# Editing an antibody against ThiS

The target is the sulfur carrier protein ThiS from Bacteroidota: MEIIINGQSKEIPEQSSVQHLLSSLFPGPPVKGIAVAINQSVVPGSEWATRLLHSNDQVMLIKATQGG

The starting antibody Fv, numbered sequentially along each chain: VH: QVQLVQSGAEVKKPGSSVKVSCKASGGIFAILPIGWVRQAPGQGLEWVGSVFPVFGTTNYARKFQGRVTITADKSSNIAYMELTSLRFEDTAVYYCAREAPGLLSVLQDKNQYSMDVWGQGTTVTVSS VL: QSALTQPPSASGSPGQSVTISCTGTYNDDGKYDFVSWYQQHAGKVPKLMIFEDSKRPSGVPDRFSGSKSGNTASLTVSGLQAEDEADYYCSSYDNSTGRTVFGGGTKLTVL

Computed backbone of the complex, before any changes:
């Protein structure tokens, strides 16, 4: 299925979670200092493993360490 | 789905001040910068400055340092640009824009943004 | 004052390719990094066409392409169409100051 991530189209497996997407982009240690938004709503880190992505979701990854 | 709606046109005298508002609809206002860009009649785009609403951090173009103040009110999702000591050459359309990182900027831990959503513009005319 | 230099105008006939340059005036110490391109039709707000040197936002046709080599970025419009007639601005980020800069703009005329 296709999603939009930070303005770009990307193909991902069906039934992918937010955590699955992040693991594919950041291989290795757990991701730190990243906020995730889907369709203009922030997804808390506690929900990443269970929050499923849907076709044409607009996903934005944002650095959360700026001044935080 | 995200919209930026700006305040209406202003006519000002030299030496006065103007404050332009930019209201964001959509849920990520606090975590992305809002930039301000102006365009004088027949001229190009000129960056004025930016604010990161959640941090209150600002950065201004050198040309406007000391005359511009950019603020954000997180509770109302409104950013403001105030320009003081107005001159005739400050006559322009003033845009607000949401700044968003590309994927490489995030993956490479860079603080680099592009303006992906623009307000409709606010015409400011300075005349005596 | 702009540190990114664009030609003031460019032109091409329908179906041709046109390339618009954007040359940084930085001293090669890496002050400018990613380049973005904006399209502005007369009387309209700017629209992001290219970001991160060569990436197209979703919905921008692939006949718009960006590249960068050394201190020069390029926007290429292939298969030129009448609706491509607009002003085009490059933009970059000065890493040393955290400031955004725009090029002077290029008026693209479709003949």
């Amino acid at each position: 299925m296709e999603i939009i991530i930070n303005g770009q189209s990307k193909e991902i497996p069906e039934q992918s979670s937010v955590q699955h997407l992040l693991s594919s982009l950041f291989p290795g240690p757990p991701v730190k200092g990243i906020a995730v938004a889907i369709n203009q709503s922030v997804v808390p880190g506690s929900e990443w493993a269970t929050r499923l992505l849907h076709s044409n979701d607009q996903v934005m990854l944002i650095k959360a360490t700026q001044g935080g | 789905q995200v919209q930026l709606v700006q305040s209406g046109a202003e006519v000002k005298k030299p030496g006065s001040s103007v404050k332009v508002s930019c209201k964001a609809s959509g849920g990520i206002f606090a975590i992305l910068p809002i930039g301000w860009v102006r365009q004088a009649p027949g001229q190009g785009l000129e960056w004025v400055g930016s604010v990161f609403p959640v941090f209150g951090t600002t950065n201004y173009a050198r040309k406007f340092q000391g005359r511009v103040t950019i603020t954000a009110d997180k509770s109302s999702n409104i950013a403001y640009m105030e320009l003081t000591s107005l001159r005739f050459e400050d006559t322009a359309v003033y845009y607000c824009a949401r700044e968003a990182p590309g994927l490489l900027s995030v993956l490479q831990d860079k603080n680099q943004y592009s303006m992906d959503v623009w307000g409709q513009g606010t015409t400011v005319t300075v005349s005596s | 004052q702009s540190a990114l230099t664009q030609p003031p105008s460019a032109s091409g006939s329908p179906g041709q390719s046109v390339t618009i340059s954007c040359t940084g005036t930085y001293n090669d110490d890496g002050k400018y990094d990613f380049v973005s391109w904006y399209q502005q039709h007369a009387g309209k707000v700017p629209k992001l066409m290219i970001f991160e040197d060569s990436k197209r936002p979703s919905g921008v046709p692939d006949r718009f392409s960006g590249s960068k080599s050394g201190n020069t970025a390029s926007l290429t419009v292939s298969g030129l169409q009448a609706e491509d007639e607009a002003d085009y601005y490059c933009s970059s980020y000065d890493n040393s100051t955290g400031r955004t800069v725009f090029g002077g703009g290029t008026k693209l005329t479709v003949l």

All structures and effects described here are unverified predictions, computed rather than measured.

## Step 1: heavy F52->H, L103->Q, N111->Y; light R56->H

Binding with these edits is predicted to worsen sharply, so the starting design remains the running best. Heavy L103, in CDR-H3, originally packs against target I5 and L25, while the other edited residues make little contact. Polar glutamine probably suits that hydrophobic patch poorly, but the variant's pose is too uncertain to tell.

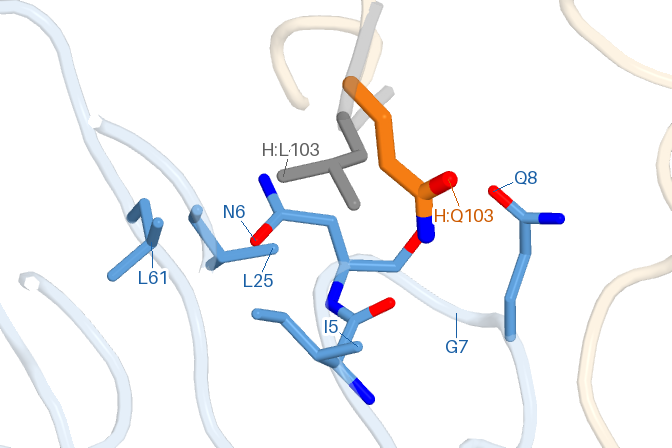
Heavy L103->Q laid onto the earlier pose near target I5 and L25, with the old side chain gray, the new one orange and target residues blue. Here and below, any dashes link polar atoms that lie close in one sampled model; the description keeps to bonds found in a majority of the models.

## Step 2: heavy G102->Q, L103->Y

These substitutions greatly reduce predicted affinity and are dropped. Heavy Q102, like the glycine, only grazes target N6. Heavy Y103 keeps target I5 but trades L25 for N6 and Q8, perhaps because its ring fits poorly. The antibody shifts, breaking the hydrogen bond from heavy R98 in CDR-H3 to target Q40.

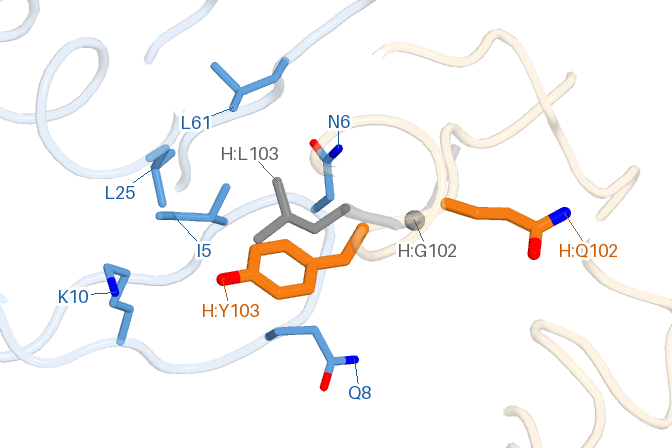
Heavy L103->Y and G102->Q near target I5, N6, Q8 and L25.

## Step 3: heavy L32->P; light R56->S

This variant loses predicted affinity and is set aside. Heavy L32, in CDR-H1, covers target M60 and I62, two hydrophobic strand residues. Proline reaches only M60 and may also constrain the loop. Light S58's CDR-L2 neighbor R56 loses its faint contact on becoming serine, and the pose moves.

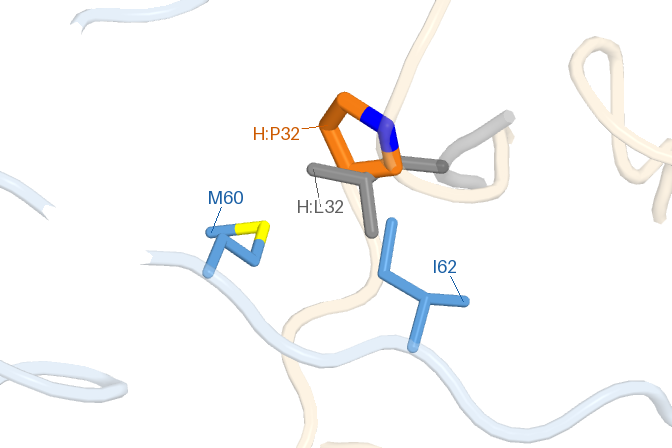
Heavy L32->P beside target M60 and I62.

## Step 4: heavy L107->N; light F51->W

Binding with this pair is expected to worsen greatly. In CDR-H3, asparagine gives up heavy L107's hydrophobic packing on target L25 and F26. In the light framework, F51 lies against target G7 and Q8, whereas the larger tryptophan only brushes N6. Either loss could explain the shifted pose, and neither edit is kept.

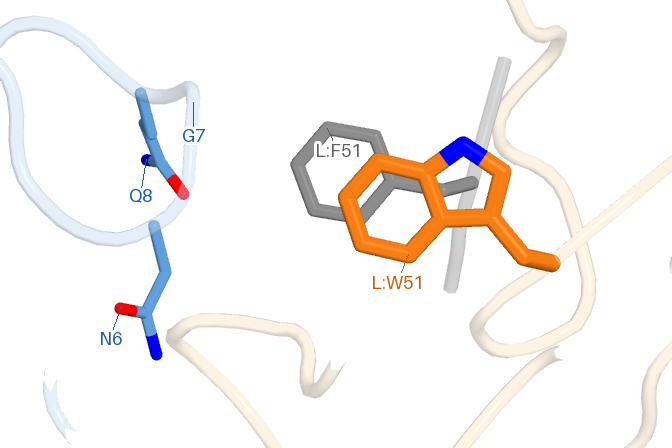
Light F51->W near target N6, G7 and Q8.

## Step 5: heavy G27->E, Y113->S; light F51->Q, K55->D

These substitutions reduce modelled affinity and are discarded. Heavy E27, in CDR-H1, loses the glycine's backbone hydrogen bond to target Q40. Light Q51 and D55 leave the target's G7–Q8 stretch, possibly lacking the surface and reach of phenylalanine and lysine. Heavy position 113 makes no steady contact either way.

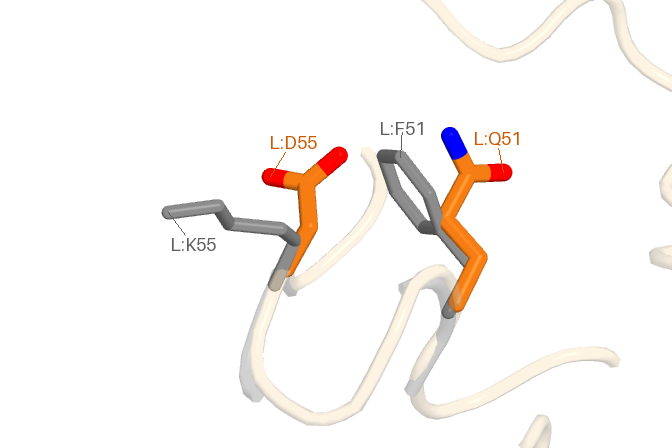
Light F51->Q and K55->D, with the old binder laid onto the new pose and no target residue close enough to draw.

## Step 6: heavy L32->I; light S58->Q

This variant roughly keeps its predicted affinity, leaving the running best unchanged. Heavy I32 still covers target M60 and I62, as a similar hydrophobic side chain might. Light Q58 stays against target I4 but loses serine's backbone hydrogen bond to G7, suggesting that bond is dispensable.

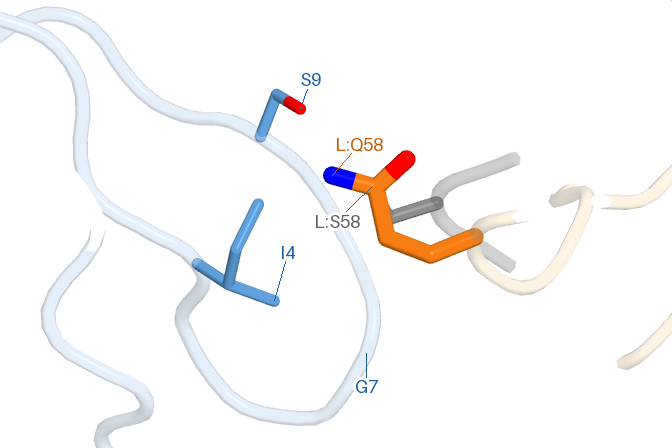
Light S58->Q near target I4, G7 and S9.

## Step 7: heavy L32->Y, D109->T

Binding with these edits is predicted to worsen, and both are dropped. Heavy Y32 holds target M60 but loses I62. In CDR-H3, neutral threonine cannot replace heavy D109's salt bridge to target K63. The pose shifts, and either change may be responsible.

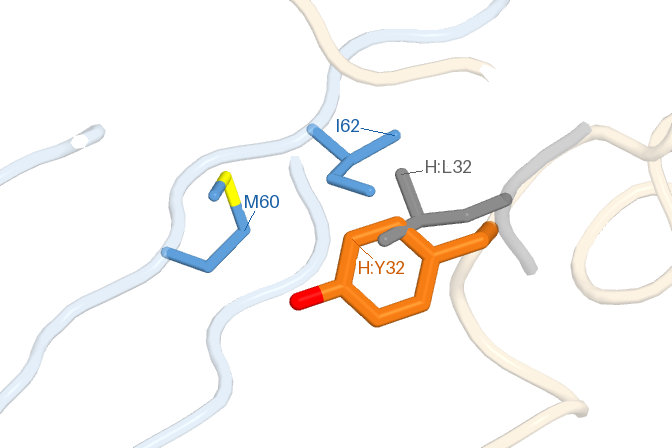
Heavy L32->Y beside target M60 and I62.

## Step 8: heavy I28->V, L32->R, Y113->V; light F51->L

These substitutions sharply reduce computed affinity and are not kept. Heavy V28, in CDR-H1, retains packing on target Q40 and adds a backbone hydrogen bond, while heavy V113 stays clear of the target. However, heavy R32 brings charge to a hydrophobic patch and loses target M60, and light L51 loses target G7 and Q8. These losses plausibly outweigh the new bond.

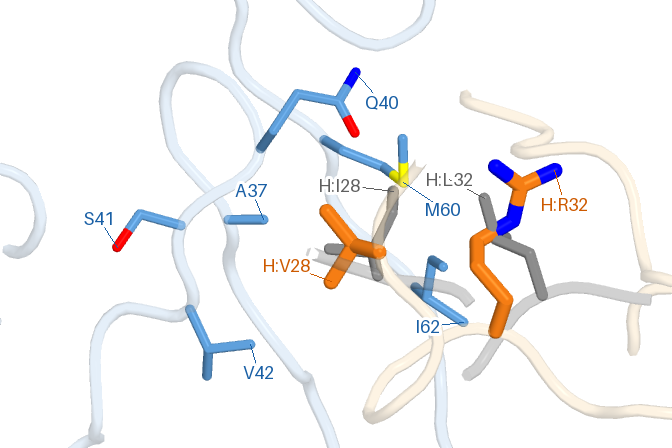
Heavy I28->V and L32->R near target Q40, M60 and I62.

## Step 9: heavy G102->S, L107->S, N111->D; light F51->H

This variant is predicted to lose much affinity and is discarded. Heavy S102 and D111 only skim the target. Heavy S107 gives up the packing on target L25 and F26, and light H51 leaves target G7 and Q8. The echo of step 4 suggests that one or both original hydrophobic residues help anchor the pose.

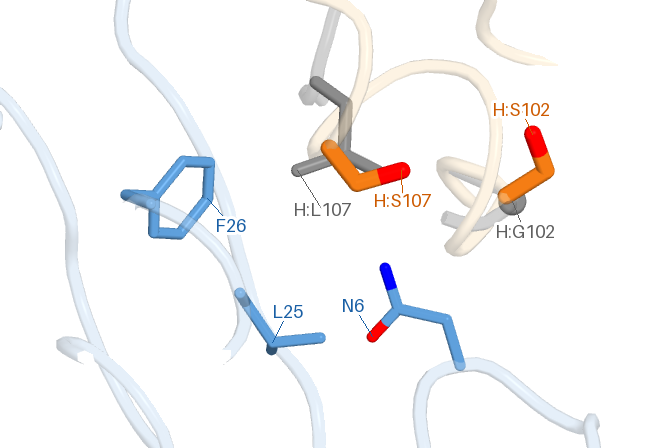
Heavy L107->S and G102->S near target N6, L25 and F26.

## Step 10: heavy P101->L, Y113->W

Binding with these CDR-H3 edits is expected to worsen, so the running best stands. Heavy L101 keeps proline's backbone hydrogen bond to target N6 and adds packing on K63, while heavy W113 makes no steady contact. Neighboring heavy A100 loses target M60, so proline may have been helping to shape the loop.

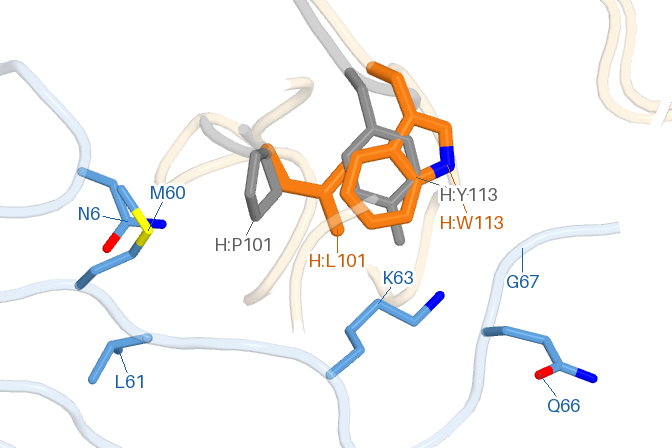
Heavy P101->L and Y113->W near target N6, M60 and K63.

## Step 11: heavy F52->L, F55->N

These substitutions enhance predicted affinity, and the variant becomes the running best. Both sit in CDR-H2, facing the target's C-terminal tail. Heavy F55 packed on target Q66 and heavy F52 grazed it, whereas their replacements only brush T65. Smaller side chains may accommodate this polar tail better, but the contacts do not explain the gain.

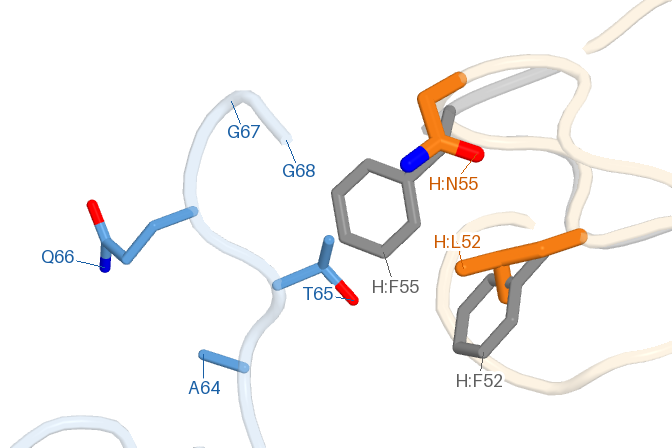
Heavy F55->N and F52->L beside target T65 and Q66.

## Step 12: heavy L32->I, R98->N, D109->Y; light S58->D

This variant loses modelled affinity and is set aside. Light D58 adds a hydrogen bond to target S9. However, the shorter heavy N98 loses target Q40, heavy Y109 trades the salt bridge to target K63 for a backbone hydrogen bond, and heavy I32 now misses target M60. The added bond apparently cannot compensate.

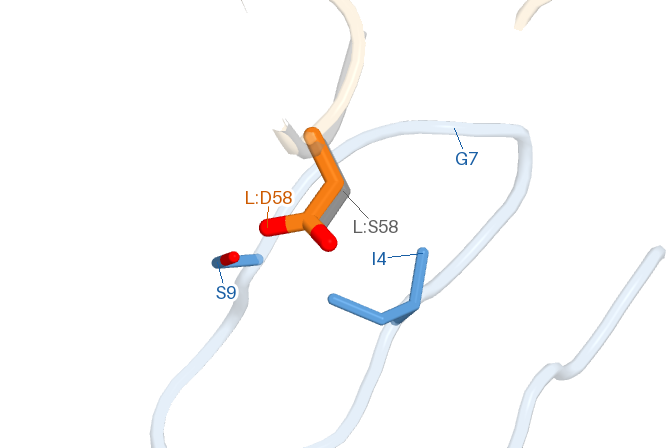
Light S58->D near target I4, G7 and S9.

## Step 13: heavy G26->V, L32->V, L52->F, D116->T

Binding with these edits is predicted to worsen, and none is kept. Heavy V26, in CDR-H1, gains packing on target Q40, and the restored heavy F52 meets target G67. The shorter heavy V32 and heavy T116 in CDR-H3 both lose touch with target M60. Reduced coverage there, or undoing part of step 11, could be the cost.

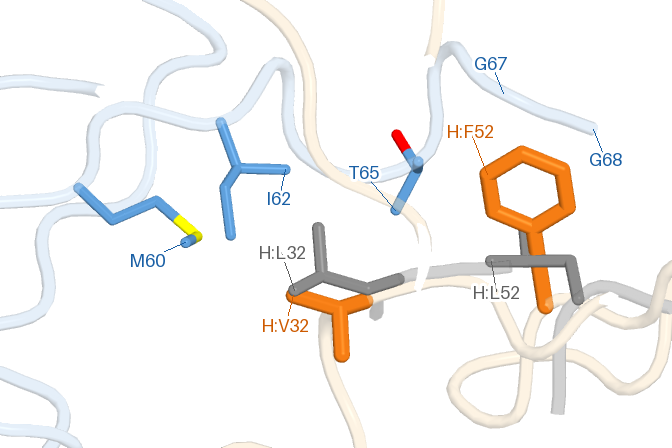
Heavy L32->V and L52->F near target M60, I62 and G67.

## Step 14: heavy A100->F, D116->I; light K55->Y, S58->Y

These substitutions reduce expected affinity and are dropped. The light tyrosines preserve contacts with target I4, G7 and Q8, while heavy I116 loses a faint one with target M60. Heavy F100 keeps M60 and adds N6, but its bulk may displace neighbors: heavy L32 loses target M60, and heavy R98 loses target Q40.

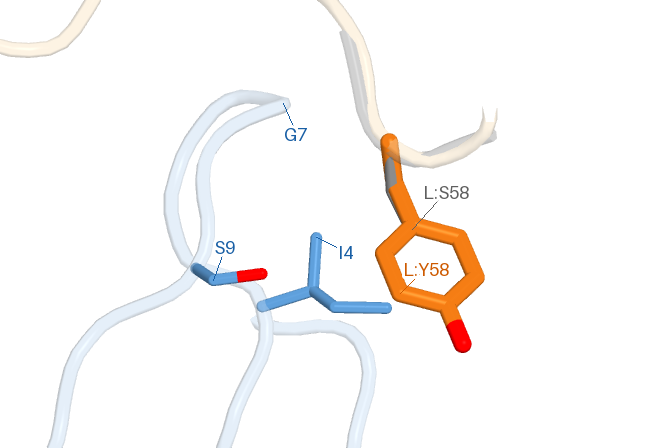
Light S58->Y near target I4, G7 and S9.

## Step 15: heavy N55->D, L103->G, D116->N; light R56->S

This variant suffers a large loss of predicted affinity and is discarded. Its pose cannot be placed reliably. Glycine removes the heavy L103 side chain that packed on target I5 and L25, a likely cause, since the other edited residues made only glancing contacts.

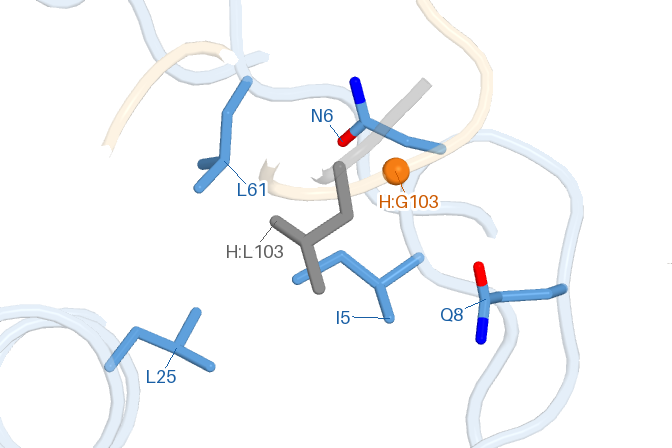
Heavy L103->G laid onto the earlier pose near target I5 and L25.

## Step 16: heavy I31->L, L52->I; light D29->F, K55->E

Binding with these edits is predicted to hold, and the running best is unchanged. Heavy L31, in CDR-H1, packs on target I62 as isoleucine did. Heavy I52 and light F29 make no steady contact. Light E55 still packs on target Q8 despite the reversed charge, suggesting that reach matters more than charge there.

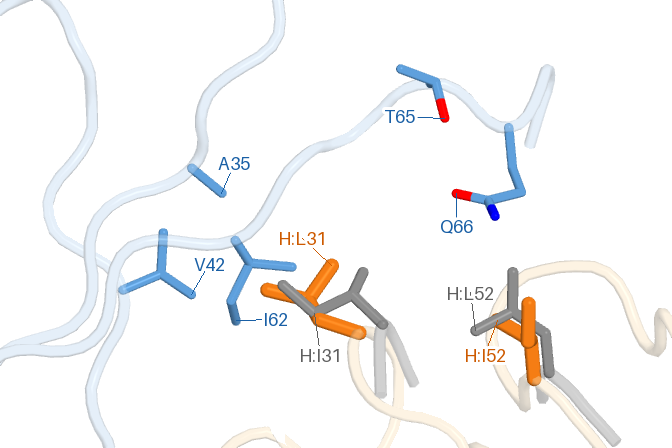
Heavy I31->L and L52->I near target I62 and T65.

## Step 17: heavy G26->S, I31->L, S114->Y; light P57->A

These substitutions enhance predicted affinity and join the running best. Heavy S26 turns a glancing contact with target Q40 into a hydrogen bond. In CDR-H3, heavy Y114 reaches further than serine and hydrogen-bonds to the backbone of target N6. Heavy L31 keeps target I62, and light A57 loses a faint contact with target G7. The new bonds plausibly help, though no edit is tested alone.

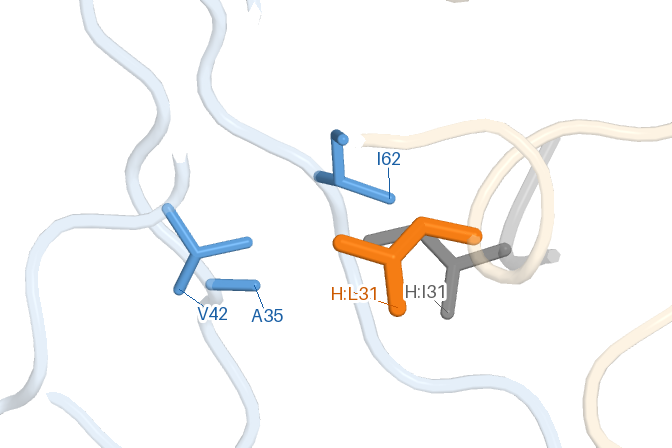
Heavy I31->L near target A35, V42 and I62.

## The final design

The best design overall carries heavy G26->S, I31->L, F52->L, F55->N and S114->Y, plus light P57->A. It is predicted to bind far better than the start, with a confidently modelled interface.

Its sequence is: VH: QVQLVQSGAEVKKPGSSVKVSCKASSGIFALLPIGWVRQAPGQGLEWVGSVLPVNGTTNYARKFQGRVTITADKSSNIAYMELTSLRFEDTAVYYCAREAPGLLSVLQDKNQYYMDVWGQGTTVTVSS VL: QSALTQPPSASGSPGQSVTISCTGTYNDDGKYDFVSWYQQHAGKVPKLMIFEDSKRASGVPDRFSGSKSGNTASLTVSGLQAEDEADYYCSSYDNSTGRTVFGGGTKLTVL

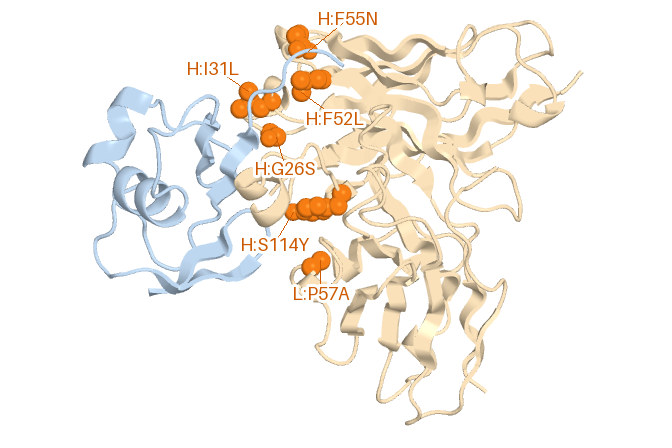
The final complex, with the target pale blue, the binder pale orange and side chains that differ from the start as orange spheres.

## What ThiS wants from a binder

The predictions favor aliphatic side chains on the target's hydrophobic patches: heavy L31 on I62, L32 on M60 and I62, a small A100 on M60, L103 on I5, V106 on L61, and L107 on L25 and F26. They also favor light F51 against target G7, with a long side chain at light 55 beside target Q8.

The preferred polar contacts are hydrogen bonds from heavy S26, G27 and R98 to target Q40, bonds from heavy P101 and Y114 to target N6, and heavy D109's salt bridge to target K63. Near the target's tail, the heavy L52 and N55 pair fares better than two phenylalanines.

Although edits always come in groups, the predictions argue against replacing heavy L103, heavy L107 or light F51, straying from leucine-like residues at heavy 32, or breaking heavy R98's bond to target Q40. Extra contacts elsewhere do not appear to repay those losses.